The binder, a nanobody, covered a mostly helical surface of a TPR repeat-containing protein from Methanohalophilus, along with neighbouring loops. This surface mixed aromatic and aliphatic side chains with polar and acidic ones. The target sequence may represent a single domain of the protein.

Target sequence: MEGMAAEKWFQLGFHAEYPEDKIRCYSRVLEVEKDSLIWDNEAIALVWTNKGIAHSDLTEYQEAIRCFDHALELDGNNPDIWYNRGIVYS

Starting nanobody: QVQLQESGGGLVQPGGSLRLSCAASGRTERIYFWSWFRQAPGKEREFVATANWKVTSVFYADSVQGRFTVSRDNAKNTVYLQMNSLKPEDTAVYYCAINRKSSRGTFEEYWGQGTQVTVSS

All structures and binding effects described here were computed, and none was measured. Residues are numbered sequentially along each chain, not by an antibody scheme. Every swap was made in the binder, and each variant was compared with the parent, the best design up to that point.

Carrying F33W, the modelled complex appeared less stable than the parent. In CDR1, Phe33 had rested against the target's Trp39, and tryptophan also reached the target's Phe10. The binder's Arg104 gained a hydrogen bond and packing with target Tyr83, but its Phe107 lost contact with target Val47 and a backbone hydrogen bond to target Asn50. The larger ring may have unsettled CDR3, and Phe33 was kept.

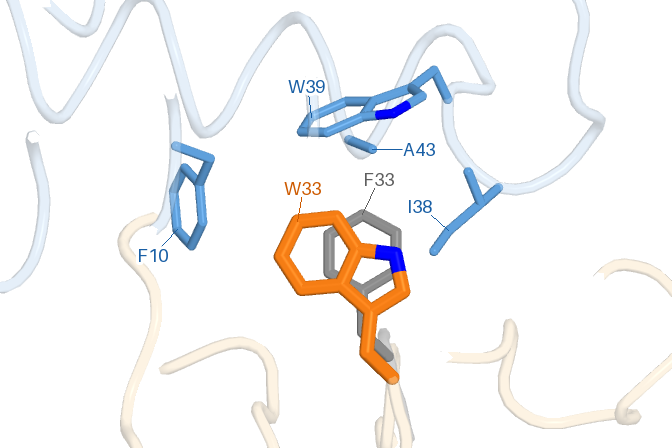
F33W beside target Phe10, Ile38, Trp39 and Ala43, with the old side chain in gray, the new one in orange and target residues in blue. In every panel, a dashed line is a polar contact in that particular model; the text counts only contacts that most of the models share.

The predicted grip of the K101R variant neither tightened nor loosened. Like lysine, arginine at this CDR3 position lay against the target's Leu46, and it added a hydrogen bond to target Asn78 and a salt bridge with target Asp80. These bonds may only have repaid the cost of ordering a long side chain and removing its water. The swap was not adopted.

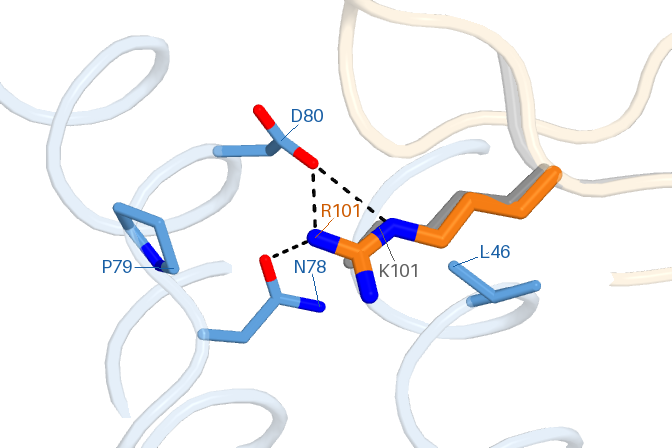
K101R with target Leu46, Asn78, Pro79 and Asp80.

With K101A, affinity for the target was predicted to rise. Alanine only grazed the target's Glu42 and Leu46, so added contact did not explain the gain. Removing a long, charged side chain from beside the hydrophobic leucine may have let CDR3 settle more easily. This variant became the parent.

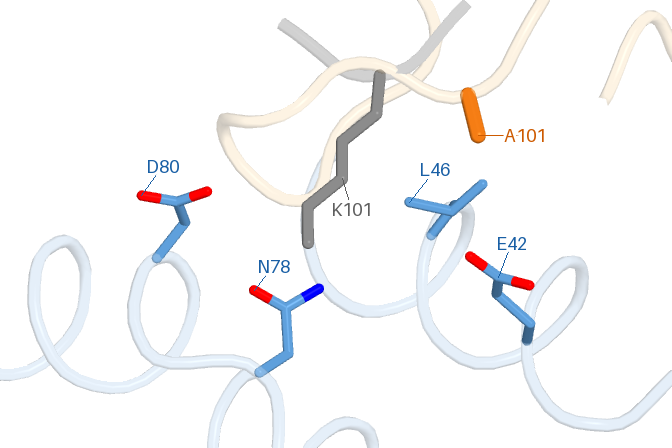
K101A with target Glu42, Leu46, Asn78 and Asp80.

The N52P variant's affinity was estimated to be higher than the parent's. Asparagine and proline both met the target's Ile38 from CDR2, but now the binder's Val55 also lay against target Leu37 and Ile38, and framework Phe47 against target Gln11. Proline is nonpolar and restricts the backbone, so it plausibly held CDR2 in a shape suited to this greasy target loop. The swap was carried forward.

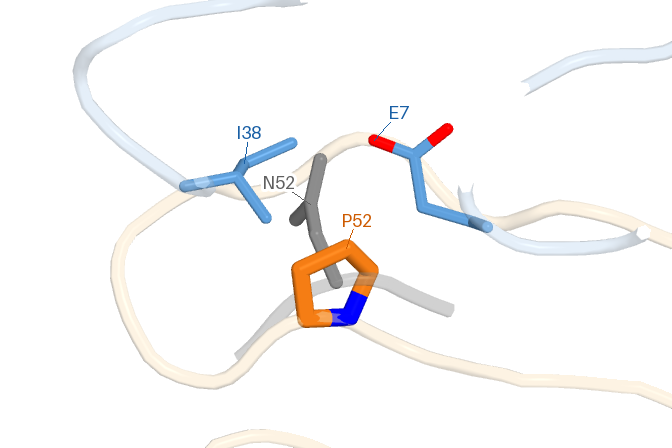
N52P with target Glu7 and Ile38.

Against the target, the E109L variant was predicted to perform far worse than the parent. Glu109 in CDR3 had touched the target's Phe14 and His15 and formed a hydrogen bond with the histidine. Leucine retained only Phe14, and the binder's Ala101 lost its contact with target Leu46. His15 apparently needed a polar partner, which a hydrocarbon side chain could not supply. Glu109 stayed.

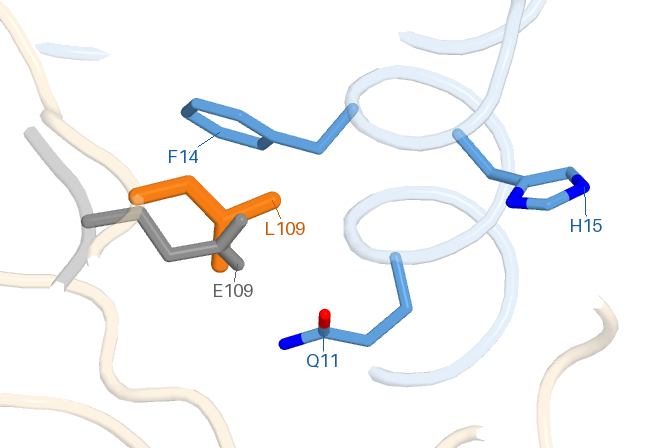
E109L with target Gln11, Phe14 and His15.

With K54R, the computed complex appeared about as stable as the parent. Arginine preserved the salt bridge from this CDR2 position to the target's Asp40 and added a hydrogen bond to the backbone of target Leu37. Either basic side chain seemed adequate here, and lysine was retained.

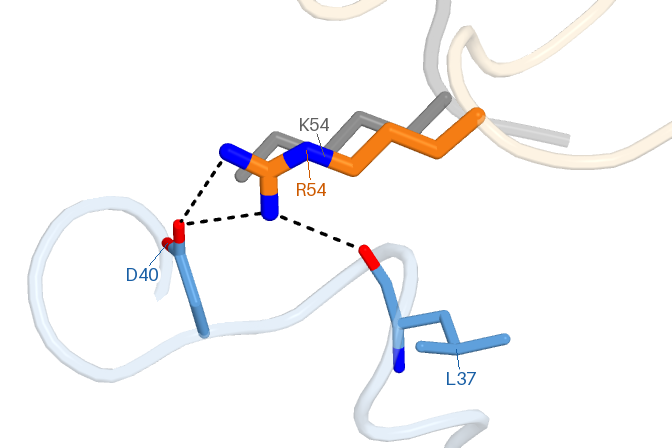
K54R with target Leu37 and Asp40.

The R30I variant's modelled hold on the target was essentially unchanged. Arg30 in CDR1 had formed a salt bridge with the target's Glu42, whereas isoleucine found no lasting partner. The binder's Tyr32 also lost a hydrogen bond to target Asp40. These bonds evidently contributed little, perhaps because water competed for them. The parent kept Arg30.

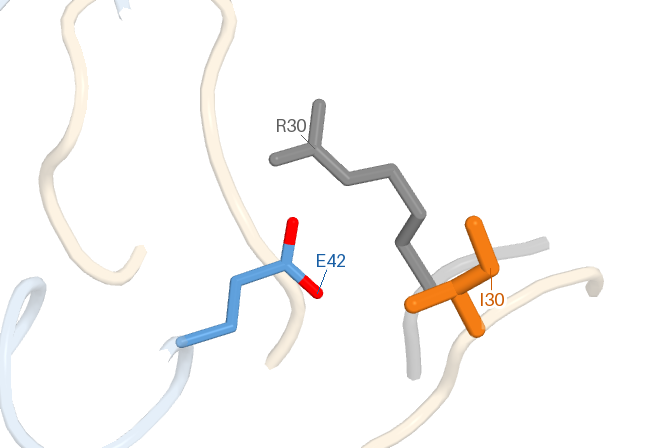
R30I with target Glu42.

When the binder carried N99F, its predicted affinity fell sharply. Asn99 in CDR3 had sat against the target's Phe10 while hydrogen bonding to target Gln11. The variant could not be placed reliably on the target, so its contacts were unknown. A phenyl ring cannot replace that hydrogen bond and may have been too large for the space. Asn99 remained.

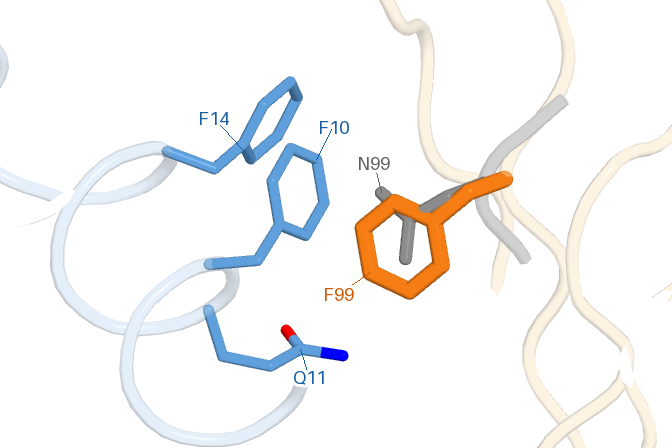
N99F with target Phe10, Gln11 and Phe14.

The affinity estimated for F107Y was close to the parent's. Phe107 in CDR3 occupied a hydrophobic patch formed by the target's Phe10, Phe14, Ala43, Leu46 and Val47, with its backbone hydrogen bonded to target Asn50. Tyrosine preserved all of this, leaned against Asn50 and added a hydrogen bond to the Ala43 backbone. The shared ring probably did the work, with the hydroxyl merely tolerated. Phenylalanine was kept.

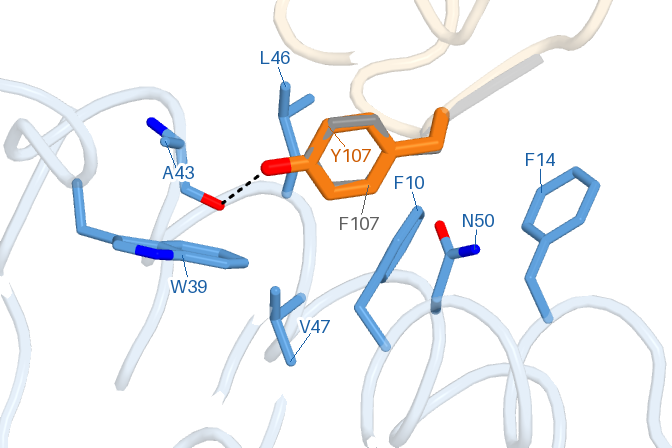
F107Y with target Phe10, Phe14, Ala43, Leu46, Val47 and Asn50.

The G105L variant performed worse than the parent in the predictions. Gly105 in CDR3 had made a backbone hydrogen bond to the target's Thr49. Leucine gave this up for contacts with target Leu46, Asn78 and Ile81, while the binder's Arg104 gained a backbone hydrogen bond to target Asp80. Glycine likely allowed a close approach or backbone conformation worth more than the new packing, and it stayed.

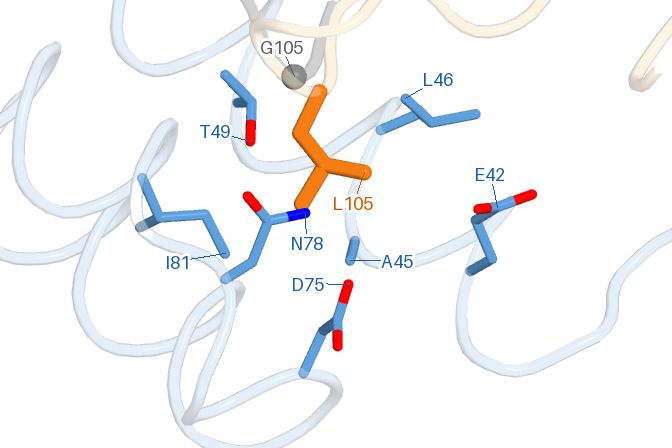
G105L with target Leu46, Thr49, Asn78 and Ile81.

Carrying S103A, the complex appeared to match the parent in modelled stability. Serine and alanine at this CDR3 position both just brushed the target's Asp80, suggesting that the hydroxyl had little role in binding. The swap was not taken up.

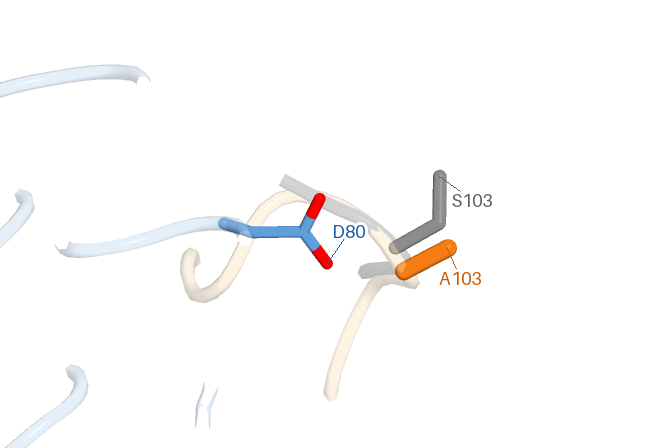
S103A with target Asp80.

The predicted grip of the S35Y+A101I variant loosened greatly. In the parent, Ser35 of CDR1 hydrogen bonded to the target's Gln11, and Ala101 lay against target Leu46. No dependable binding geometry emerged for the variant. Both swaps enlarged a small interface residue, so crowding was plausible, but neither could be blamed individually. Both were discarded.

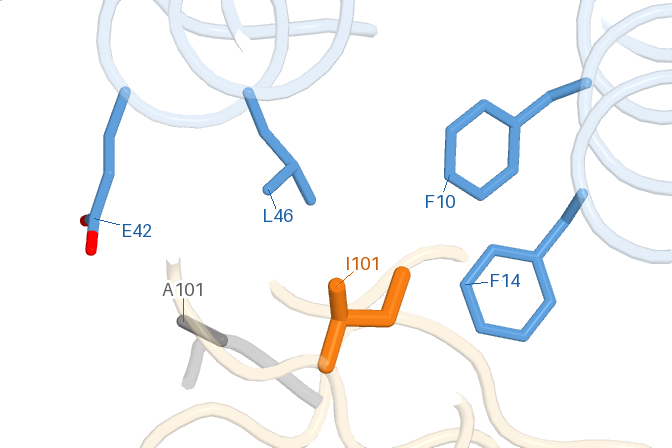
The A101I swap with target Phe10, Phe14, Glu42 and Leu46.

With P52R, affinity was expected to drop steeply. Arginine still touched the target's Ile38, and it added a hydrogen bond to that residue's backbone and a salt bridge with target Asp40. However, the binder's Tyr32 lost its hydrogen bond to Asp40, and its Phe47 and Thr50 lost, respectively, packing and a hydrogen bond with target Gln11. A long, flexible residue seemed to gain local bonds at the expense of the wider fit. Pro52 was retained.

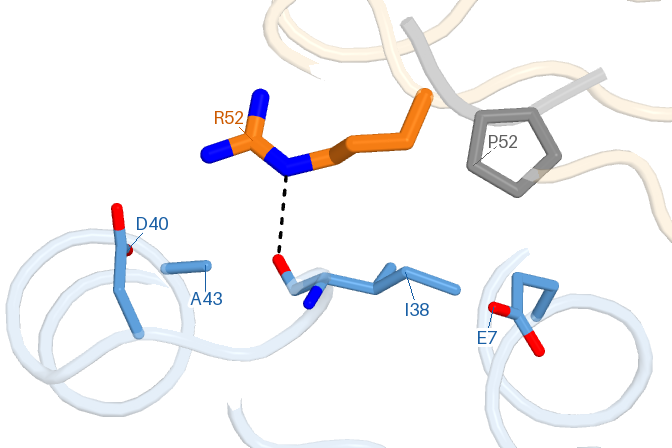
P52R with target Glu7, Ile38, Asp40 and Ala43.

The F107T variant's affinity was estimated to be far below the parent's, and its position on the target was uncertain. Threonine, small and partly polar, presumably could not span the target patch from Phe10 and Phe14 to Leu46 and Val47. Together with the tolerance for tyrosine, this pointed to a need for a large ring. Phe107 stayed.

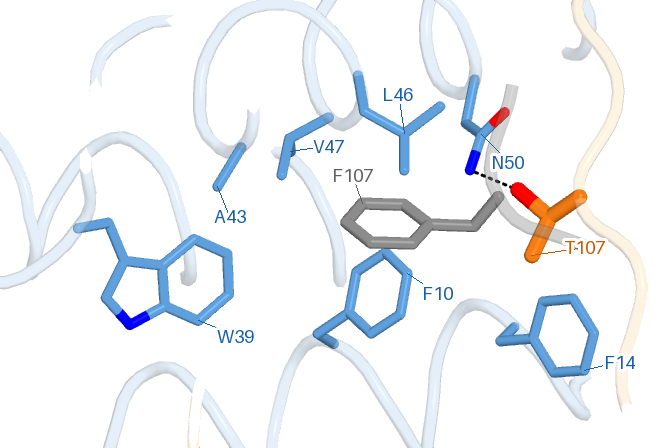
F107T with target Phe10, Phe14, Ala43, Leu46, Val47 and Asn50.

The R104T+T106D variant was predicted to outperform the parent. In CDR3, Thr104 preserved the hydrogen bond to the target's Asn84, which came from the backbone and so did not require arginine. Thr106 had only skimmed target Leu46, Thr49, Asn50 and Ile53, whereas Asp106 settled against Thr49 and Ile53. The binder's Phe107 also gained packing with Asn50. The loop may have seated more closely, although the contributions of the two swaps could not be separated. Both entered the parent.

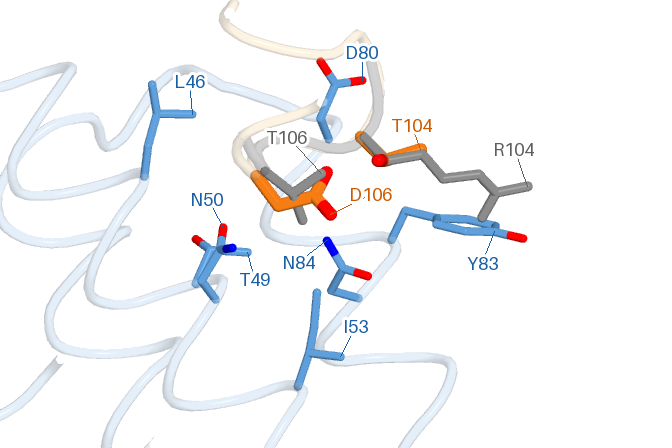
R104T+T106D with target Thr49, Asn50, Ile53 and Asn84.

Carrying A101L+F107K, the modelled complex appeared much less stable than the parent, and no trustworthy arrangement was obtained. Leucine added bulk where Ala101 had met the target's Leu46, and lysine put a charge where Phe107 had covered the hydrophobic patch. Losing the ring could have been enough, as with F107T, but the leucine's share was unknown. Neither swap was kept.

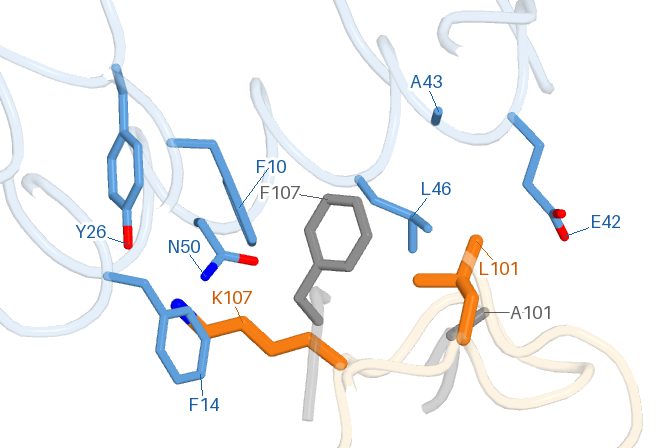
A101L+F107K laid onto the parent's pose, with target Phe10, Phe14, Leu46 and Asn50.

The computed grip of the R30G+S35D variant weakened markedly. Glycine lost the salt bridge to the target's Glu42, while Asp35 still hydrogen bonded to target Gln11. The binder's Thr50 lost contact with target Glu7, and its Asn99 with target Phe10. Because R30I had shed the same salt bridge harmlessly, burial of the aspartate's charge was a likely cause, although glycine might also have loosened CDR1. The pair was rejected.

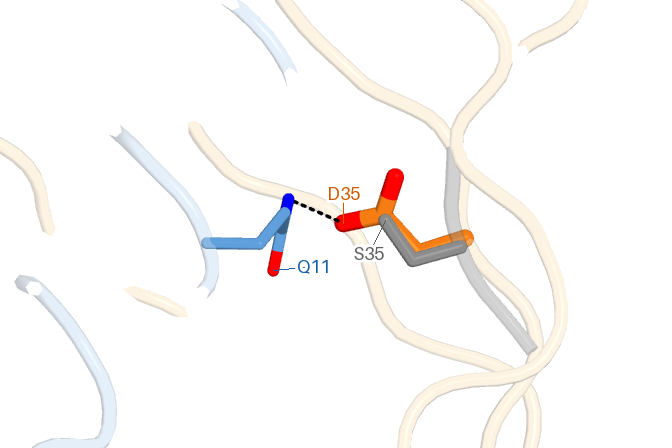
The S35D swap with target Gln11.

When K54R was made on the current parent, predicted affinity held steady. Here Lys54 only grazed the target's Leu37 and Asp40, and arginine made no persistent contact. The binder's Phe33 lost touch with target Ile38, and its Val55 with Leu37 and Ile38, at no evident cost. Position 54 appeared peripheral, and lysine again remained.

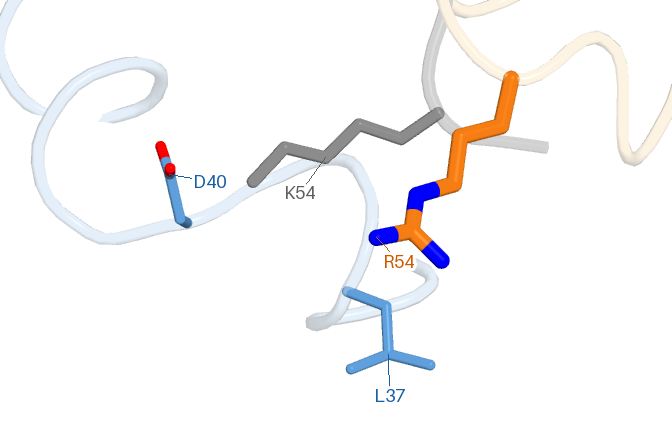
K54R with target Leu37 and Asp40.

The A101S variant's affinity was estimated to be much lower than the parent's. Serine met the target's Leu46 as alanine had. The binder's Pro52 gained contact with target Glu7, while its Phe33 lost target Ile38 and its Val55 lost target Leu37. A hydroxyl may have been poorly satisfied beside the leucine, but these modest changes did not explain so large a loss. Ala101 was kept.

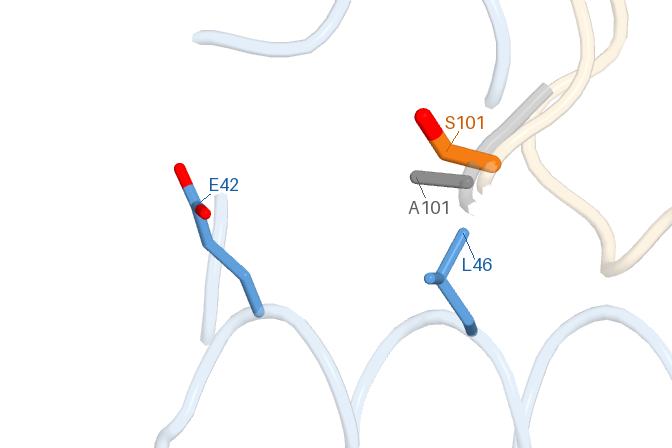
A101S with target Glu42 and Leu46.

The best design overall carried N52P+K101A+R104T+T106D. It was predicted to bind far better than the starting nanobody, and its interface was modelled with confidence.

Final nanobody: QVQLQESGGGLVQPGGSLRLSCAASGRTERIYFWSWFRQAPGKEREFVATAPWKVTSVFYADSVQGRFTVSRDNAKNTVYLQMNSLKPEDTAVYYCAINRASSTGDFEEYWGQGTQVTVSS

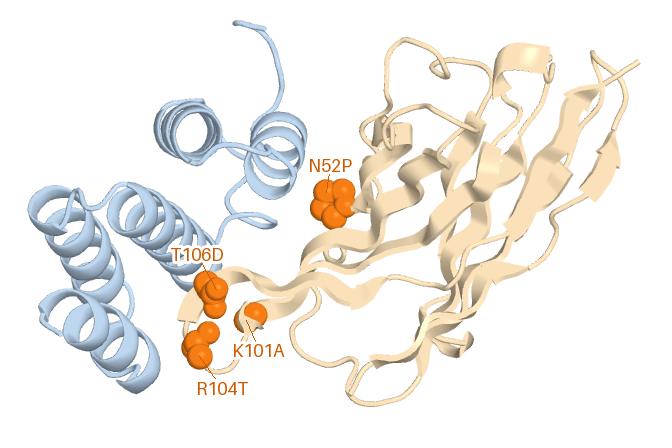
The whole final complex, with the target in pale blue, the binder in pale orange and side chains that differ from the start as orange spheres.

The predictions favored an aromatic anchor, phenylalanine or tyrosine, at binder position 107, covering the target's Phe10, Phe14, Leu46 and Val47. Beside it, they favored polar partners for the target's Gln11 and His15: Asn99 and Glu109, along with the native Ser35 and Thr50. Compact, nonpolar residues did best at two sites, proline at binder position 52 against target Ile38 and alanine at 101 against target Leu46. The favored CDR3 kept Gly105, with its backbone bond to target Thr49, flanked by Thr104 and Asp106 as a pair.

The predictions disfavored a small residue in place of the anchor, hydrophobic replacements at binder positions 99, 105 and 109, tryptophan at 33, arginine at 52 and serine at 101. Replacing Ser35, or putting isoleucine or leucine at 101, also fared badly, though only in combined swaps. Binder positions 30, 54 and 103 tolerated the single swaps tried. New salt bridges to the target's acidic residues brought no predicted gain, and the designs that fared best preserved the aromatic anchor and the hydrogen bonds around it.